A methionine on a beta strand, with a phenylalanine nearby and a helical leucine alongside, marks this site on an EthD family reductase from Sphingomonas. Facing it is a 63-residue minibinder with two helices.

Target sequence: MAILSLHYRMPEDGTFDFDYYTSEHLRLVQRIWGPLLTQVQVLKGVAAPGSQANPDFALITLLHFASDADLTSALAHPEAGSLQQDIANFSPVLPAMQFNSELAG

Starting binder: MKRYFNGAFYRETFQIMLALFRRSFRRALRRGDREEAERIRRHYRKAFKQFFKNFRREARRAQ

This is the structural model for those sequences.
């Protein structure tokens, strides 16, 4: 099992388009990478209890693949660039991307 | 609004693909599974070729 994570920092002015992400961006992700994905988890940042400060991250997405090979195929997909280009429609900040393995669970 | 070519994104992607190759290829070699190791090498060669094709295409489109 291989997990790709994308971490979108909350923009200083708070401008992250959650609705676009959940409707349009995820549809694009499923269209391009869906055959390779086993699970998609999208985590919306929330303020700590009692705090009015924005969270450090607006959104964290966990993309699960059955194998390293499937993740590699996704990263090399001919249309993967469309996913990167679509980011400007919902985030002024590019995400940090990380490869992970599941430690517990 | 704006379309950007982000070299850092492609560099990050390349490093992840390289790490995945090293992990899976070394694991196959440790198991003594030569057929699997060769299959992995062929898969990654194809994947890297496609990745660089994507990179060059996107770099040109950003000109």
């Amino acid at each position: 099992m291989a997990i790709l994570s994308l971490h979108y920092r909350m923009p200083e002015d708070g401008t992250f388009d959650f609705d676009y992400y959940t409707s349009e961006h995820l549809r694009l992700v499923q269209r391009i990478w869906g055959p390779l994905l086993t699970q998609v988890q999208v985590l919306k940042g929330v303020a700590a209890p009692g705090s009015q400060a924005n969270p450090d991250f607006a959104l964290i997405t966990l993309l699960h693949f059955a194998s390293d090979a499937d993740l590699t195929s996704a990263l090399a997909h001919p249309e993967a660039g469309s996913l990167q280009q679509d980011i400007a429609n919902f985030s002024p900040v590019l995400p940090a991307m990380q490869f992970n393995s599941e430690l517990a669970g | 609004m704006k379309r950007y070519f982000n070299g850092a994104f492609y560099r990050e992607t390349f490093q992840i693909m390289l790490a995945l190759f090293r992990r899976s290829f070394r694991r196959a070699l440790r198991r003594g599974d030569r057929e699997e190791a060769e299959r992995i090498r062929r898969h990654y060669r194809k994947a890297f070729k496609q990745f660089f094709k994507n990179f060059r295409r996107e770099a040109r489109r950003a000109q």

All structures and binding effects here come from computational prediction rather than measurement. Each candidate makes one change to the binder and is compared with the working design, the best one up to that point.

## Candidate 1: E58P

Q: Is binding preserved in the E58P variant?

A: No, predicted binding falls sharply. E58, in the second helix, only grazes target Q85, and proline makes no lasting contact. Binder Y4 also loses its backbone hydrogen bond to Q85. Proline lacks an amide hydrogen and probably distorts the helix. We discard it.

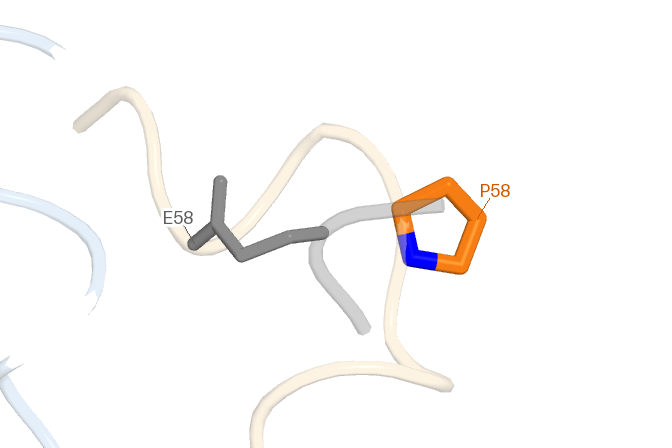
E58P, with the old binder overlaid on the new pose and no target residue near enough to draw; close-ups show old side chains gray, new ones orange and target residues blue. The close-ups each come from a single predicted structure, whose polar contacts are dashed; only those that persist from model to model count as bonds in the text.

## Candidate 2: I16Q

Q: Is binding impaired by I16Q?

A: Yes, severely, in the model. From the first helix, I16 nestles against target L75, M97, Q98 and F99. Glutamine keeps only F99, and binder R23 loses touch with that ring. A polar amide seems a poor fit for this largely greasy patch, so I16 stays.

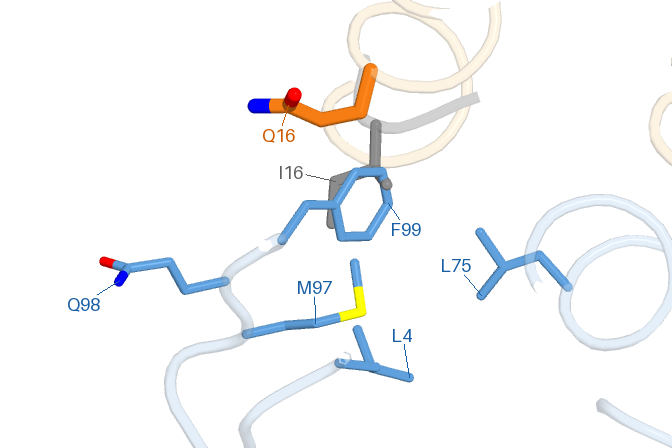
I16Q with target L4, L75, M97, Q98 and F99.

## Candidate 3: H43E

Q: What does H43E do to the binder's hold on the target?

A: It leaves predicted binding about unchanged. H43, in the second helix, rests on target A69 and hydrogen-bonds to its backbone. Glutamate gives up both, which suggests they contribute little here. Without a gain, we keep H43.

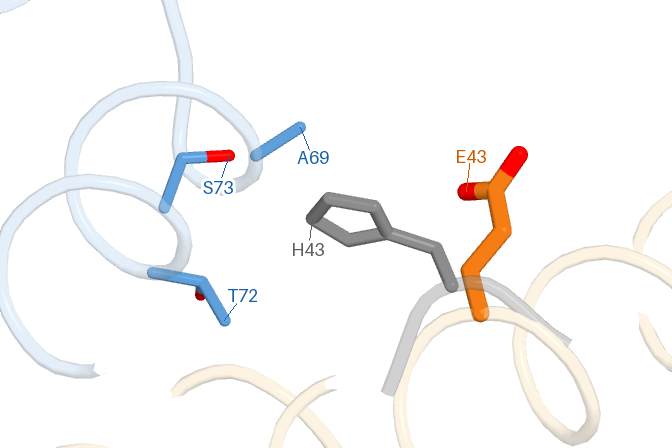
H43E with target A69, T72 and S73.

## Candidate 4: Q50R

Q: What does Q50R do to binding?

A: It weakens modelled binding. Q50, in the second helix, lies across target A76 and P78, whereas arginine holds only A76. Binder H43 loses its hydrogen bond to target A69, and binder I16 parts from target Q98. The long, charged chain may fit this nonpolar spot less well. Q50 stays.

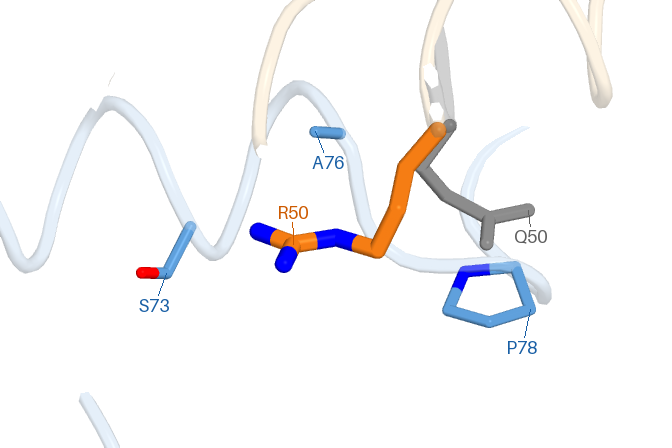
Q50R with target S73, A76 and P78.

## Candidate 5: N54T

Q: Is the N54T variant a weaker or stronger partner?

A: Weaker, by prediction. N54, in the second helix, hydrogen-bonds to the backbone of target A76 and H77, where a helix gives way to a loop. Threonine merely brushes that stretch, its hydroxyl probably falling short of where the amide reaches. We keep N54.

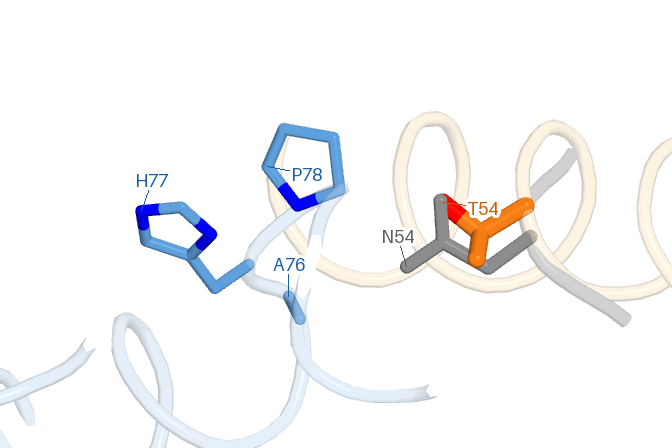
N54T with target A76, H77 and P78.

## Candidate 6: K2V

Q: How does K2V affect binding strength?

A: Computed strength is essentially unaffected. Neither lysine nor valine engages the target from this spot in the binder's opening loop, so the lost charge seems unimportant. The change is set aside.

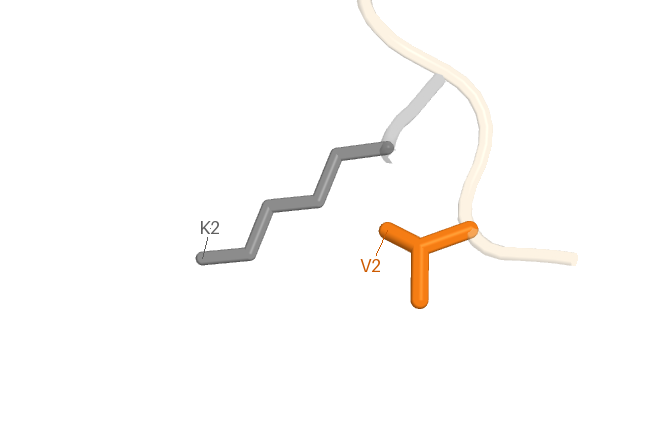
K2V, with the old binder overlaid on the new pose and no target residue near enough to draw.

## Candidate 7: R27K

Q: Is binding preserved in the R27K variant?

A: Yes, the model finds it essentially preserved. R27, in the first helix, skims target D68, while lysine keeps the charge but forms no stable contact. Binder I16 also leaves target Q98, apparently at little cost. R27 remains.

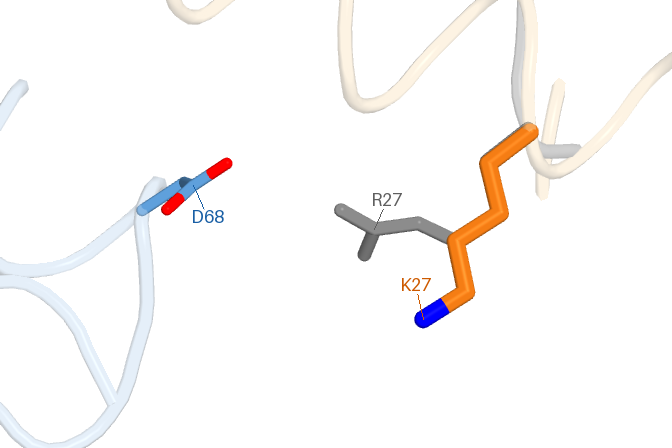
R27K with target D68.

## Candidate 8: N54H

Q: Is binding impaired by N54H?

A: Yes, a large loss is predicted. Histidine bonds to the backbone of target P78 and G81 instead of A76 and H77. Binder Q50 gains a hydrogen bond to the A76 backbone but slips off P78. As with threonine, asparagine's original bonds disappear, suggesting that their particular geometry matters. N54 stays.

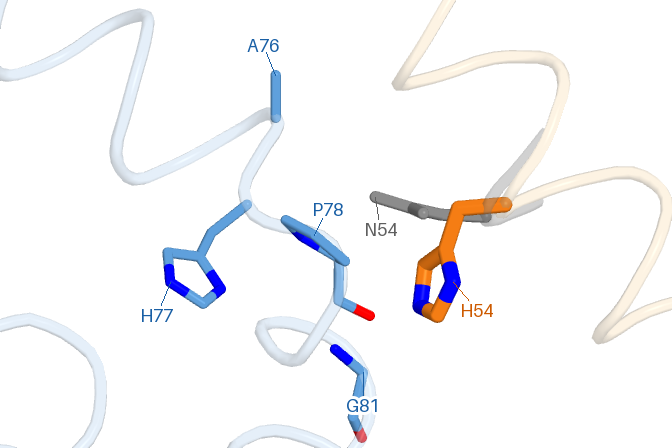
N54H with target A76, H77, P78 and G81.

## Candidate 9: L20F

Q: What does L20F do to the binder's grip?

A: It impairs predicted binding. Both side chains reach from the first helix to target D68, L71 and F99, but the neighbors shift. Binder M17 gains target T72, while binder I16 loses target L75 and Q98, and binder R23 loses F99. The bulkier ring may prop the surfaces apart. We retain leucine.

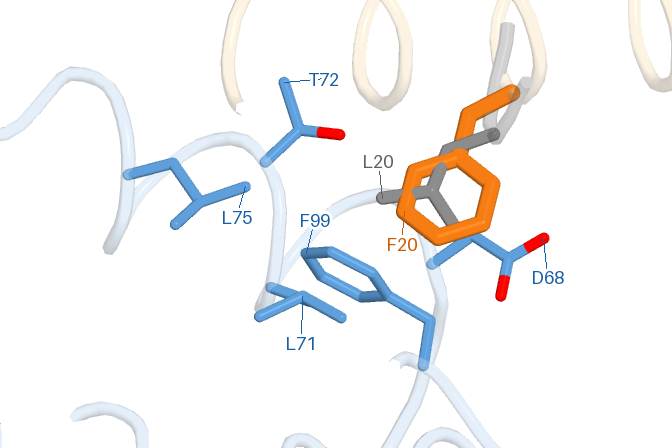
L20F with target D68, L71, T72, L75 and F99.

## Candidate 10: R3H

Q: What does R3H do to binding?

A: Nothing notable; modelled binding holds steady. R3, in the opening loop, leans on target Q85, which histidine only grazes. That contact looks dispensable, and the working design stands.

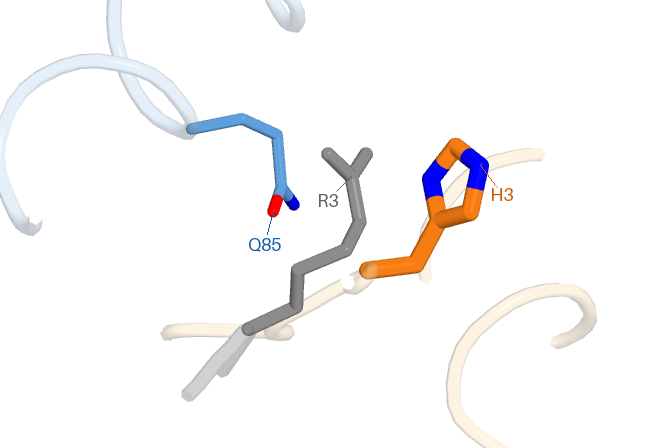
R3H with target Q85.

## Candidate 11: T13I

Q: Is the T13I variant a weaker or stronger partner?

A: Stronger, by prediction. T13, in the first helix, touches target L75, and isoleucine spans both L75 and M97. Binder F9 also gains target L94, and binder E58 gains a hydrogen bond to target Q85. Isoleucine keeps threonine's branch at the beta carbon but trades the hydroxyl for hydrocarbon, which plausibly suits these greasy neighbors. T13I joins the working design.

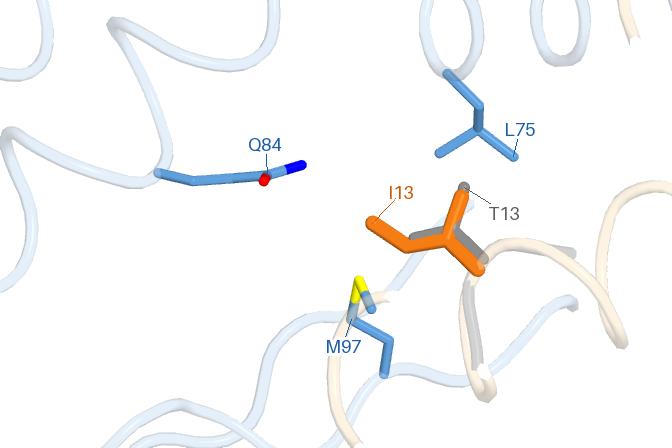
T13I with target L75, Q84 and M97.

## Candidate 12: E58H

Q: How does E58H affect binding strength?

A: Computed strength decreases. E58 now rests against target G81 and hydrogen-bonds to Q85, and histidine does the same. Binder Y4, however, loses its backbone bond to Q85, as it does with proline. Glutamate may help position the opening loop, though its direct contacts do not explain the difference. E58 stays.

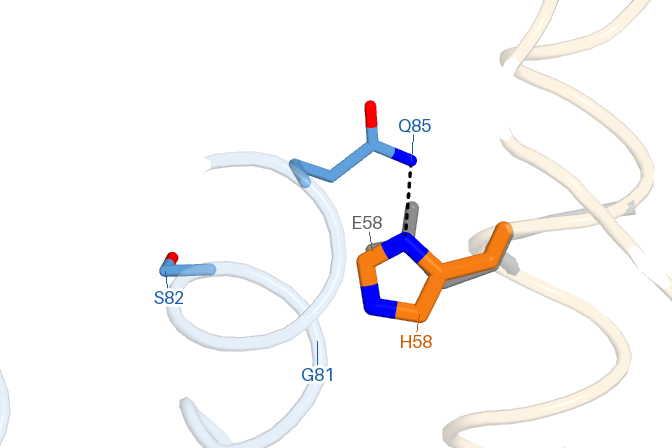
E58H with target G81, S82 and Q85.

## Candidate 13: I13L

Q: Is binding preserved in the I13L variant?

A: No, the predicted drop is large. Leucine keeps target M97 but loses L75, and a new contact between binder Y4 and target A88 does not compensate. Threonine and isoleucine both branch at the beta carbon and both reach L75, while leucine branches farther out. Shape therefore seems to matter alongside greasiness. We keep I13.

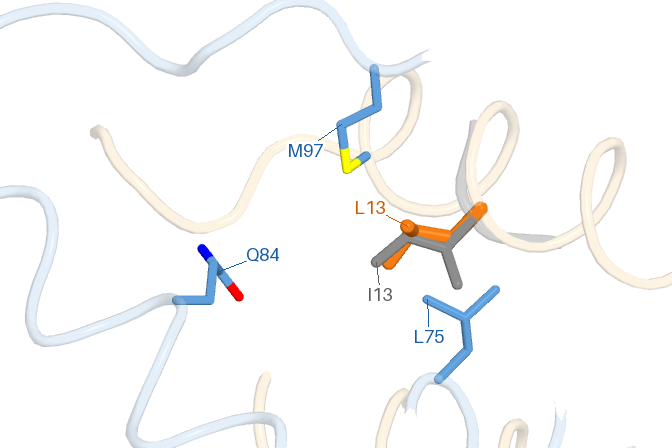
I13L with target L75, Q84 and M97.

## Candidate 14: F51E

Q: Is binding impaired by F51E?

A: Yes, in the model. F51, in the second helix, scarcely meets target A76. Glutamate settles against it and binder M17 gains target T72, but binder F9 loses target P95 and binder E58 loses its bond to target Q85. The ring may support the binder's own fold, which a charge could unsettle. F51 remains.

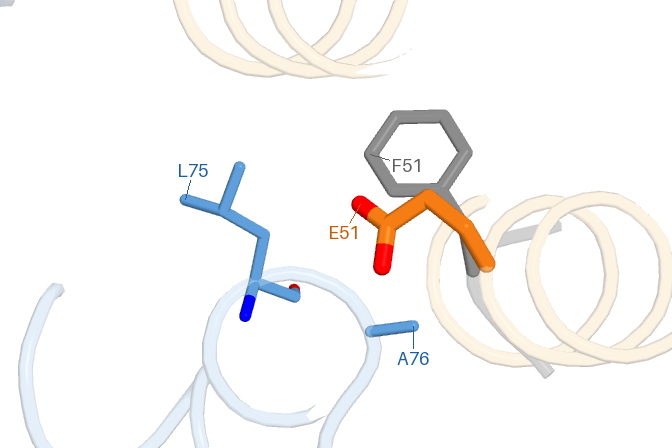
F51E with target L75 and A76.

## Candidate 15: F9L

Q: What does F9L do to the binder's hold on the target?

A: It leaves predicted binding much the same. F9, in the first helix, covers target Q84, L94, P95 and M97. The smaller leucine keeps Q84 and M97, so reaching the loop at L94 and P95 appears optional. We stay with F9.

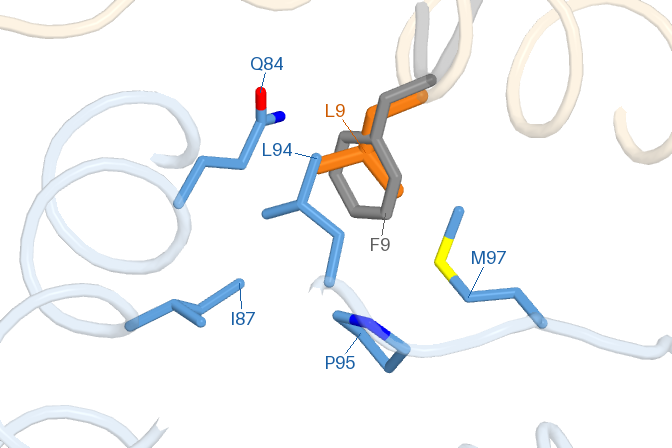
F9L with target Q84, I87, L94, P95 and M97.

## Candidate 16: E12Q

Q: What does E12Q do to binding?

A: Little, by computation. E12, in the first helix, lies against target M97 and hydrogen-bonds to its backbone. Glutamine loses the snug contact but keeps the bond, so the charge seems unnecessary. The change is not adopted.

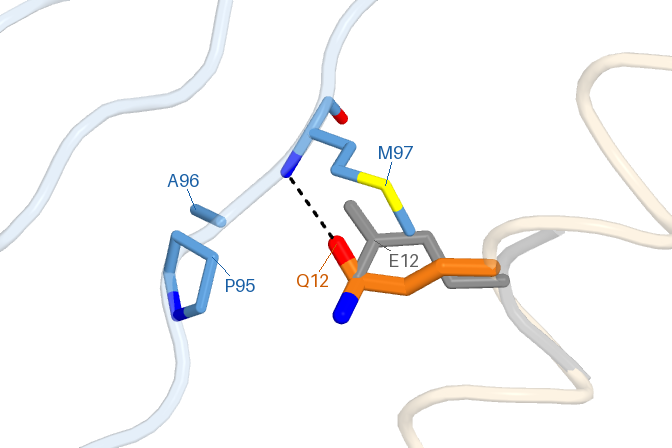
E12Q with target P95, A96 and M97.

## Candidate 17: Y44H

Q: Is the Y44H variant a weaker or stronger partner?

A: Stronger, the model suggests. From the second helix, tyrosine and histidine each rest on target T72 and hydrogen-bond to it. The gains are nearby: binder L20 and H43 now touch T72, and H43 hydrogen-bonds to target S73. The smaller ring may let these neighbors approach more closely. Y44H is carried forward.

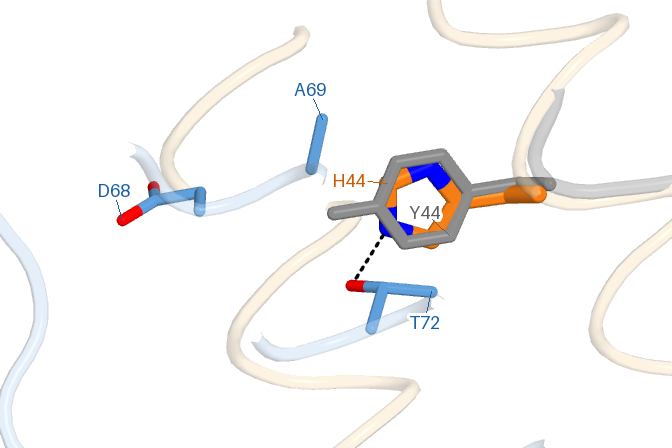
Y44H with target D68, A69 and T72.

## The resulting design

The best design overall is T13I+Y44H, predicted to bind far better than the start, with a confidently modelled interface.

Final binder: MKRYFNGAFYREIFQIMLALFRRSFRRALRRGDREEAERIRRHHRKAFKQFFKNFRREARRAQ

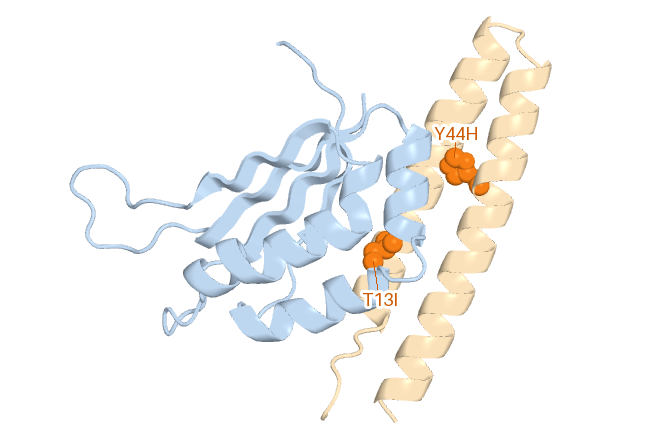
The final complex, with the target pale blue, the binder pale orange and the side chains changed by T13I+Y44H as orange spheres.

## What the target wants

The predictions favor well-fitted aliphatic side chains on the patch formed by target L71, L75, M97 and F99: beta-branched isoleucine at binder position 13, isoleucine at 16 and leucine at 20. Beside this patch, binder R23 forms a salt bridge with target D68, though no candidate tests it directly.

Along the binder's second helix, they favor a compact hydrogen-bonding ring, H44, against target T72, and Q50 across target A76 and P78. They also favor the amide of N54 for the backbone of target A76 and H77, E58 beside target Q85, and the nonpolar F51. Binder positions 2, 3, 9, 12, 27 and 43 tolerate the substitutions tried, although 43 is tested only before Y44H extends its contacts.

The predictions argue against proline in the second helix, a polar amide at binder position 16, leucine at 13, extra bulk at 20, arginine at 50, glutamate at 51 and histidine at 58. At 54, they disfavor giving up asparagine's backbone bonds, even when new ones form in their place.